The target is a YkgJ family cysteine cluster protein from the bacterial phylum Nitrospirota. The binding site is a largely hydrophobic patch of helices, bordered by a strand and loops that carry several charged side chains.

Target sequence: MKGQDEKAVDAMKDGVVVRPVNSVYRRDSAFSYACHACSRCCHDKVIRLNPYEVDRLAMNRGITTTEFLSRYTESNGTSLRRVEEGACVFLSRQGCGVHEDRPLVCRLYPLGRRVTAEGEETFHELTPHPRTEGEYGRGGTVQDFLTTQGAQPFIEAVDRYVELVGSMAVKLHSVAANDHDLLAEVKQATEGVDQRHDAILRDWTDMDSVLTQYCLERGMTVPDDVTERMPLHIRAVTERLDKL

The binder is a nanobody, which starts as: DVQLVESGGGSVQAGGSLRLSCAASGKLSSIYVMGWFRQAPGKEREGVAAGLTLFDREYYADSVKGRFTVSLDNAENTVYLQMNSLKPEDTALYYCAAGLTTLKRFKDPDSIDYWGQGTQVTVSS

The predicted pose of the binder on its target:
Amino acid sequence: MKGQDEKAVDAMKDGVVVRPVNSVYRRDSAFSYACHACSRCCHDKVIRLNPYEVDRLAMNRGITTTEFLSRYTESNGTSLRRVEEGACVFLSRQGCGVHEDRPLVCRLYPLGRRVTAEGEETFHELTPHPRTEGEYGRGGTVQDFLTTQGAQPFIEAVDRYVELVGSMAVKLHSVAANDHDLLAEVKQATEGVDQRHDAILRDWTDMDSVLTQYCLERGMTVPDDVTERMPLHIRAVTERLDKL
Amino acid sequence: DVQLVESGGGSVQAGGSLRLSCAASGKLSSIYVMGWFRQAPGKEREGVAAGLTLFDREYYADSVKGRFTVSLDNAENTVYLQMNSLKPEDTALYYCAAGLTTLKRFKDPDSIDYWGQGTQVTVSS
């Protein structure tokens, strides 16, 4: 076990050991990382967002998720918008402008999280930028790192949304097998640009829109707390899928 | 309406490495999972590895865990299979596979909507 974390290569950069790309960690593995705010992780990356991350960021900006999706995302509302030179839309001269509500991938850096179909969780070091200024170490565990980064609520959210979208895929595939007209609709939705089907996909990710309609139909008040909003959102989308 | 084009197959001695690529084009919104199957002579087609297009989630067959790595480049709509520590038992025709499915269902060829033509991998002892 000790040898896995000490697989250093001879090539050293400014006293920082370059770790092998294929190092595999678990939550109890020795690991630490101190970010020195070099901002290199904020360039030339596609940062995908799930509805929980959109909700957190919209609240950070004091706007609705509808407005956030319109102003700050690209690729039909699926990823954070990039600006000049591939920089994240929230990068400023003072660093990340939404740091407290940053997406999971920003909290995990320099680790990537993998979860197998059987539910086995591992972590791996991302291919590092050669001039990354952060300090790698073994002064704690991966779990300690996740706690320091506030990652756990974001991990729980992504896992729940992976399950939801998997249910969508199975449902759409199943319904297409049983209905010629719906088969045409499914094929149209999977083209990714038709305004009707893109709106269906975008609308389900717009948490404020979904919750407002769902709660209005049921005489409920829309929750203000992200911890209450996400489970209700998943319920609302699930009920929409069951009606297909 | 989705086309999958594989490349990178070939021959290598045991212990060697190969990297397969599969580029997707057409109706990309109909692809939630991309990955790889293989079929050895006289055997049934089996799932090897796959990933989700929207999330960082992966599947690996037990026989390839720790040796193979699947990765997706969403900018190029391309899935890769990095195969290290190759064994003669890895000799097979490797197929790119994609569709509206889940990683749990990926093992079942009937869950796959789109297939590539296959690329041969041969590992000599």

The structures here are computer models, so every effect on binding is a forecast rather than a measurement. Residues are numbered sequentially along each chain, not by an antibody scheme. Each variant is built on and compared with the best design so far, called the baseline.

## Serine at 58

What happens with serine in place of Glu58? This glutamate, in the nanobody's second binding loop (CDR2), only grazes target Arg114 and Val115.

Predicted binding is much weaker, and the starting design remains the baseline. Ser58 brushes target Val115 and Thr116. Losing a negative charge near Arg114 may matter, but such light contacts hardly explain so large a drop.

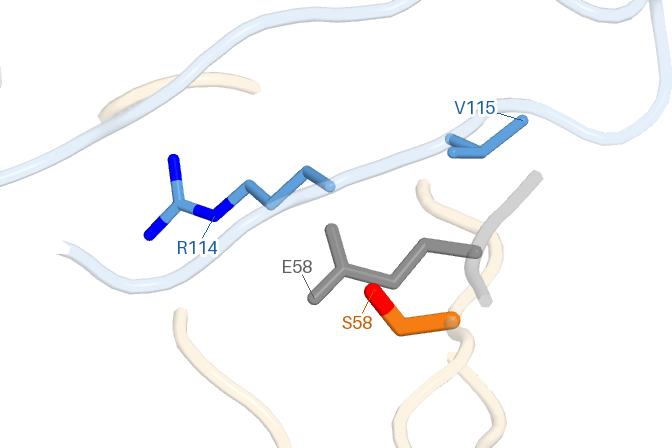
Serine in place of Glu58, with the old side chain gray, the new one orange, and target Arg114 and Val115 blue. The close-ups each come from a single predicted structure, whose polar contacts are dashed; the text follows the consensus of the predictions, so the two can differ.

## Positions 58, 59 and 102

What if serine in place of Glu58 comes with threonine in place of Tyr59 and aspartate in place of Thr102? Glu58's neighbor Tyr59 grazes target Ala117, while Thr102, in CDR3, rests on target Gly166.

Predicted affinity increases, and all three mutations enter the baseline. The new side chains touch the target only lightly, but the nanobody shifts: its Phe55 leaves target Val162 and gains Leu49, Asn50 and Pro51. That repositioning may account for the gain. Ser58 fares badly alone, so one or both companions probably matter.

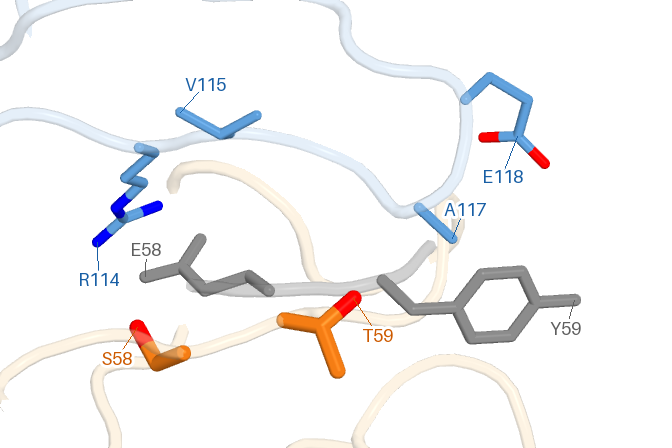
Serine in place of Glu58 and threonine in place of Tyr59, beside target Arg114, Val115, Ala117 and Glu118.

## Tyrosine at 55

How does tyrosine in place of Phe55 fare? This CDR2 residue lies against target Leu49, Asn50, Pro51, Tyr161, Val165 and Trp204, and makes a backbone hydrogen bond to Arg48.

The mutation is predicted to destabilize the complex greatly and is dropped. Tyr55 keeps the Arg48 bond and meets target Asn50, Tyr161, Val162 and Val165. Nanobody Leu72 gains a backbone bond to Arg48, but Leu52 loses its own, and Asn74 loses a hydrogen bond to target Thr78. The added hydroxyl may sit poorly in this mostly nonpolar spot, displacing nearby residues.

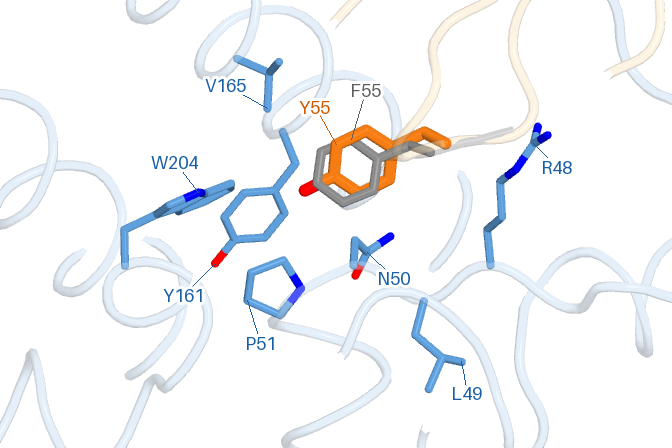
Tyrosine in place of Phe55, among target Arg48, Leu49, Asn50, Pro51, Tyr161, Val165 and Trp204.

## Positions 29, 100 and 101

What comes of tyrosine in place of Ser29, asparagine in place of Leu100 and proline in place of Thr101? Ser29, in CDR1, skims target Asp198. In CDR3, Leu100 presses against target Ala169, Leu172 and His173, and Thr101 just reaches Ala169.

By the model, this variant is far less likely to bind, so the baseline stands. It cannot be placed reliably on the target. Added bulk, lost hydrophobic contact or proline's backbone constraint could each be responsible.

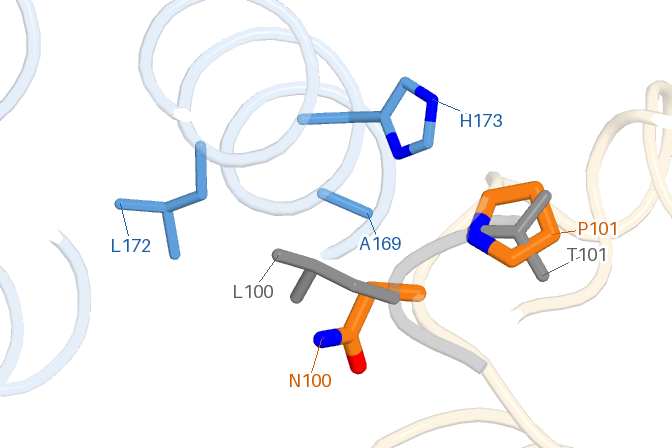
Asparagine in place of Leu100 and proline in place of Thr101, overlaid on the baseline pose near target Ala169, Leu172 and His173.

## Asparagine at 100

What does asparagine in place of Leu100 do alone? It puts a similarly sized polar group where leucine meets target Ala169, Leu172 and His173.

Predicted affinity decreases sharply, and leucine stays. No dependable arrangement of the complex emerges, suggesting that this helical patch needs a nonpolar partner. This mutation alone could account for the previous result.

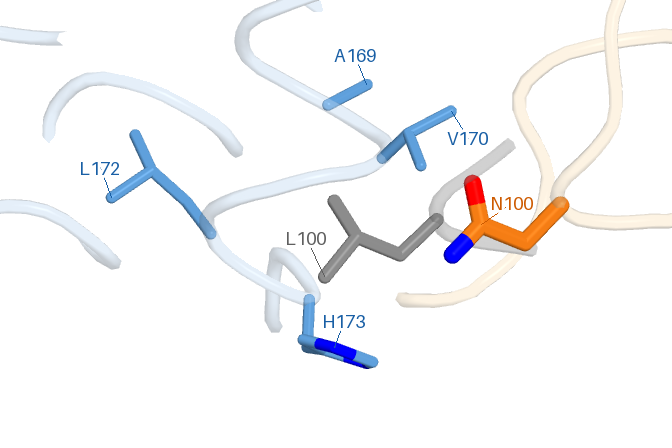
Asparagine in place of Leu100, facing target Ala169, Val170, Leu172 and His173.

## Aspartate at 100

And aspartate in place of Leu100, bringing a negative charge to the same three target residues?

This is a much poorer predicted binder than the baseline and is set aside. Its position on the target is uncertain. Burying a carboxylate means stripping away water, a cost that target His173 probably cannot repay.

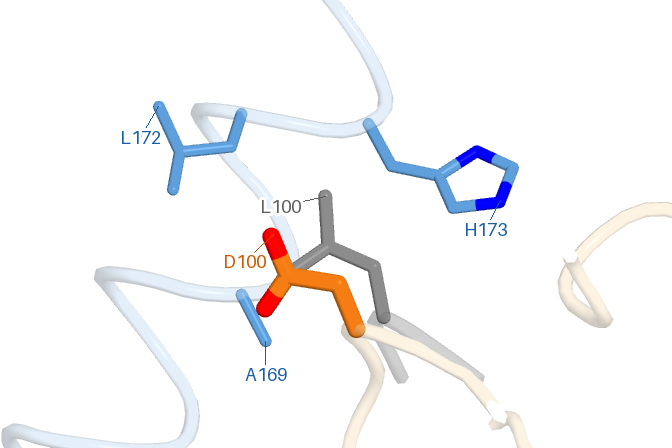
Aspartate in place of Leu100, next to target Ala169, Leu172 and His173.

## Positions 52, 55 and 113

What about phenylalanine in place of Leu52, leucine in place of Phe55 and tyrosine in place of Asp113? Both CDR2 residues make backbone bonds to target Arg48, with Leu52 against Val162 and Phe55 in the patch around Tyr161. Asp113, in CDR3, lightly touches target His173.

Predicted binding is far weaker, and none of the mutations is kept. The model finds no trustworthy placement. Swapping the two CDR2 shapes may spoil their fit, though the tyrosine's effect cannot be separated out.

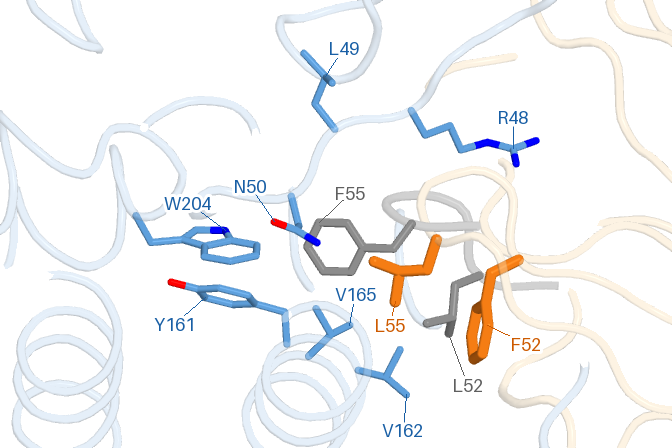
Leucine in place of Phe55 and phenylalanine in place of Leu52, with target residues including Arg48, Tyr161, Val162 and Val165.

## Glycine at 105

What is the effect of glycine in place of Arg105, a CDR3 residue that leans on target Val170?

The model makes binding much less likely, so arginine remains. There is no reliable structure to inspect, but glycine removes the side chain and frees the backbone, which could cost both contact and loop shape.

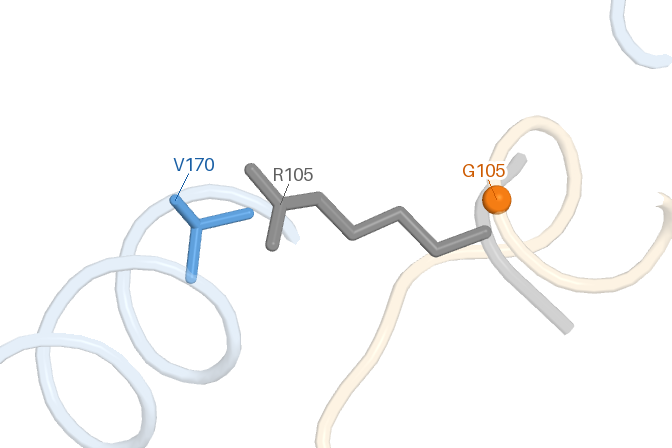
Glycine in place of Arg105, near target Val170.

## Methionine at 55

How does the complex respond to methionine in place of Phe55? The ring spans target Leu49, Asn50 and Pro51 as well as Tyr161, Val165 and Trp204.

The mutation is predicted to stabilize the complex and joins the baseline. Met55 retains the backbone bond to target Arg48 and contacts with Asn50, Tyr161 and Val165, trading the others for Val158 and Val162. Nanobody Asp56 also settles against Arg48. A flexible, nonpolar chain plausibly follows this valine-rich helix better than a rigid ring does.

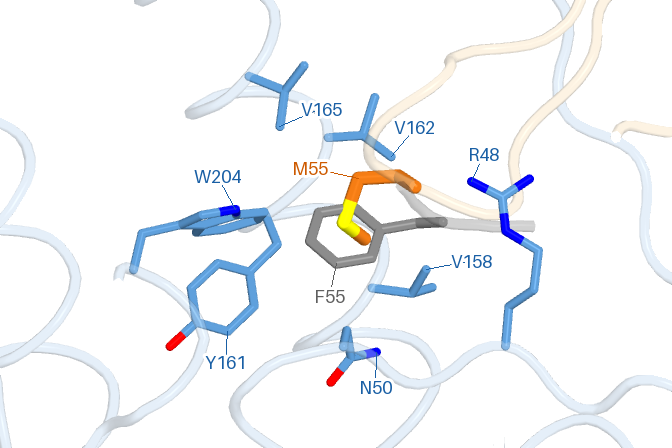
Methionine in place of Phe55, among target Arg48, Asn50, Val158, Tyr161, Val162, Val165 and Trp204.

## Valine at 53

What follows from valine in place of Thr53? This CDR2 threonine makes a backbone hydrogen bond to target Arg48, and valine exchanges its hydroxyl for a methyl.

Predicted affinity decreases steeply, leaving the baseline unchanged. The variant has no convincing placement. Valine could make the same backbone bond, so that contact does not explain the loss; perhaps the hydroxyl helps shape the loop.

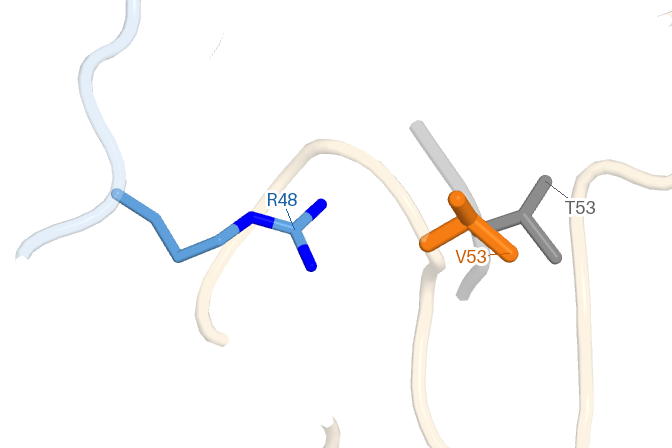
Valine in place of Thr53, beside target Arg48.

## Positions 32, 57 and 100

How do phenylalanine in place of Tyr32, lysine in place of Arg57 and threonine in place of Leu100 fare together? Tyr32, in CDR1, contacts target Val165, Met168, Ala169, Leu172, His197 and Leu201, and hydrogen-bonds to His197. Arg57, in CDR2, lies on target Val115 and Val162 and forms a salt bridge with Asp159, near the like-charged Arg113. Leu100 meets target Leu172 and His173.

Together they make a far poorer predicted binder, which is discarded. Its contacts cannot be read with confidence. A missing hydrogen bond, an altered salt bridge and reduced hydrophobic contact are all possible causes.

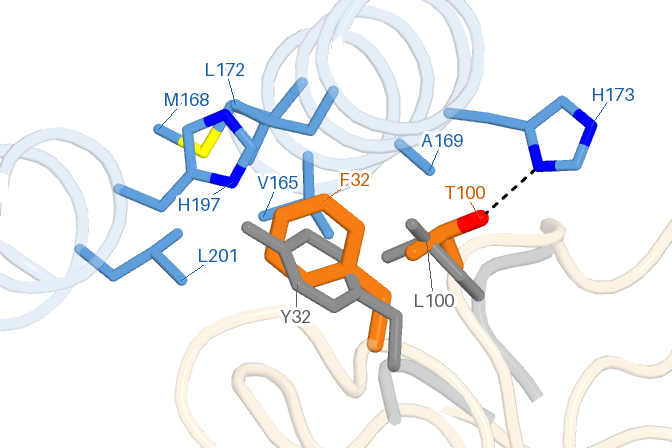
Phenylalanine in place of Tyr32 and threonine in place of Leu100, with target residues including Val165, Leu172, His173 and His197.

## Methionine at 105

What happens with methionine in place of Arg105, which in this baseline only grazes target Val170?

Predicted binding is weaker, and arginine is retained. Met105 makes no consistent target contact, and nanobody Tyr32 loses its packing against target His197. Taken with the glycine result, this hints that arginine helps position the loops despite its modest direct contact.

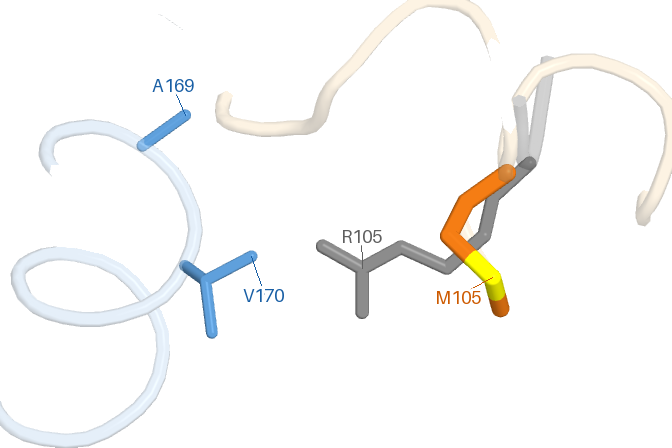
Methionine in place of Arg105, near target Ala169 and Val170.

## Positions 55, 102 and 104

What about phenylalanine in place of Met55, serine in place of Asp102 and arginine in place of Lys104? Met55 lies along the target's valine-rich helix. In CDR3, Asp102 skims target Gly166 and Val170, and Lys104 rests on Ala117.

The combination is predicted to destabilize the complex severely and is not carried forward. The model cannot settle on a binding geometry. Undoing the methionine probably contributes, but the other mutations may too.

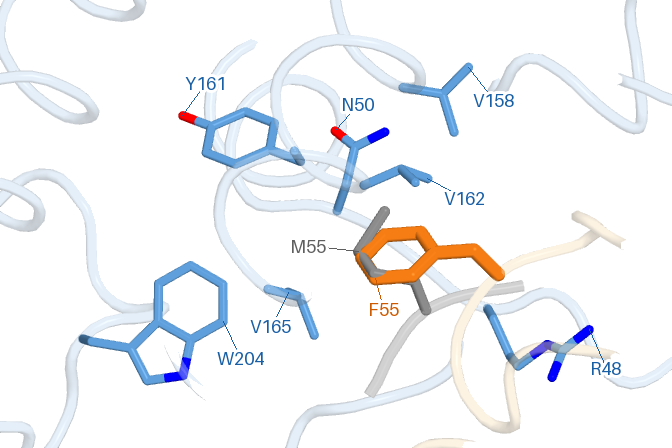
Phenylalanine in place of Met55, with target residues including Arg48, Val158, Tyr161 and Val162.

## Positions 55, 59 and 100

What if phenylalanine in place of Met55 comes instead with tyrosine in place of Thr59 and valine in place of Leu100? Besides Met55's helix contacts, this involves Thr59's light touch on target Thr116 and Ala117, and Leu100's fit against Leu172 and His173.

By the model, binding is much less likely, and the baseline holds. No reliable complex emerges. Valine may be too short to reach leucine's partners, although the two reversions could also be responsible.

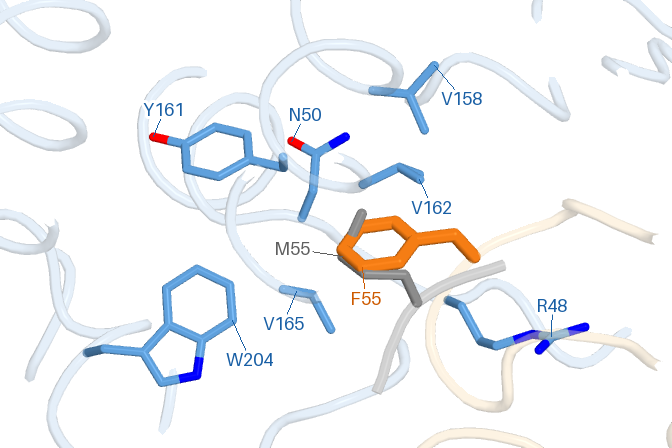
Phenylalanine in place of Met55, near target residues including Asn50, Tyr161, Val165 and Trp204.

## The design and its target

The best design has methionine in place of Phe55, serine in place of Glu58, threonine in place of Tyr59 and aspartate in place of Thr102. It is a far better predicted binder than the start, with a confidently modeled interface.

Its sequence is: DVQLVESGGGSVQAGGSLRLSCAASGKLSSIYVMGWFRQAPGKEREGVAAGLTLMDRSTYADSVKGRFTVSLDNAENTVYLQMNSLKPEDTALYYCAAGLTDLKRFKDPDSIDYWGQGTQVTVSS

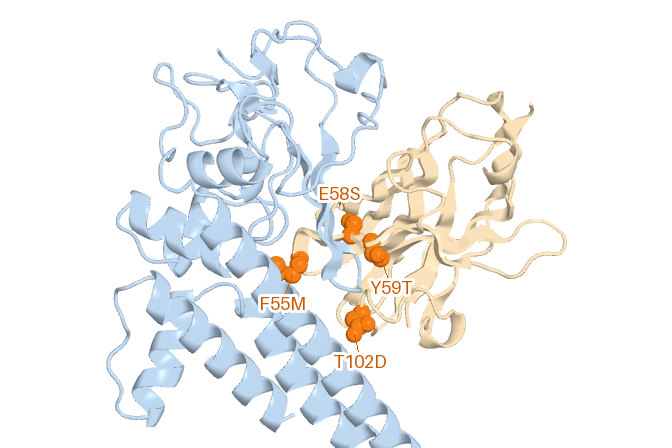
The whole final complex, with the target pale blue, the nanobody pale orange and side chains that differ from the start as orange spheres.

The predictions favor well-fitted nonpolar side chains against the target's helices: flexible methionine at nanobody position 55 and leucine at 100, with further packing from Tyr32, Leu52 and Leu54. Polar contacts surround this core. Nanobody residues 52, 53 and 55 make backbone bonds to target Arg48, Tyr32 and Asn74 hydrogen-bond to target His197 and Thr78, and Arg57 and Lys107 form salt bridges with target Asp159 and Glu118. Most of these roles rest on modeled contacts rather than isolated mutations.

The models also favor keeping Thr53 and Arg105, and taking Ser58, Thr59 and Asp102 as a set. They argue against tyrosine at 55, asparagine or aspartate at 100, valine at 53, glycine or methionine at 105, and serine at 58 on its own.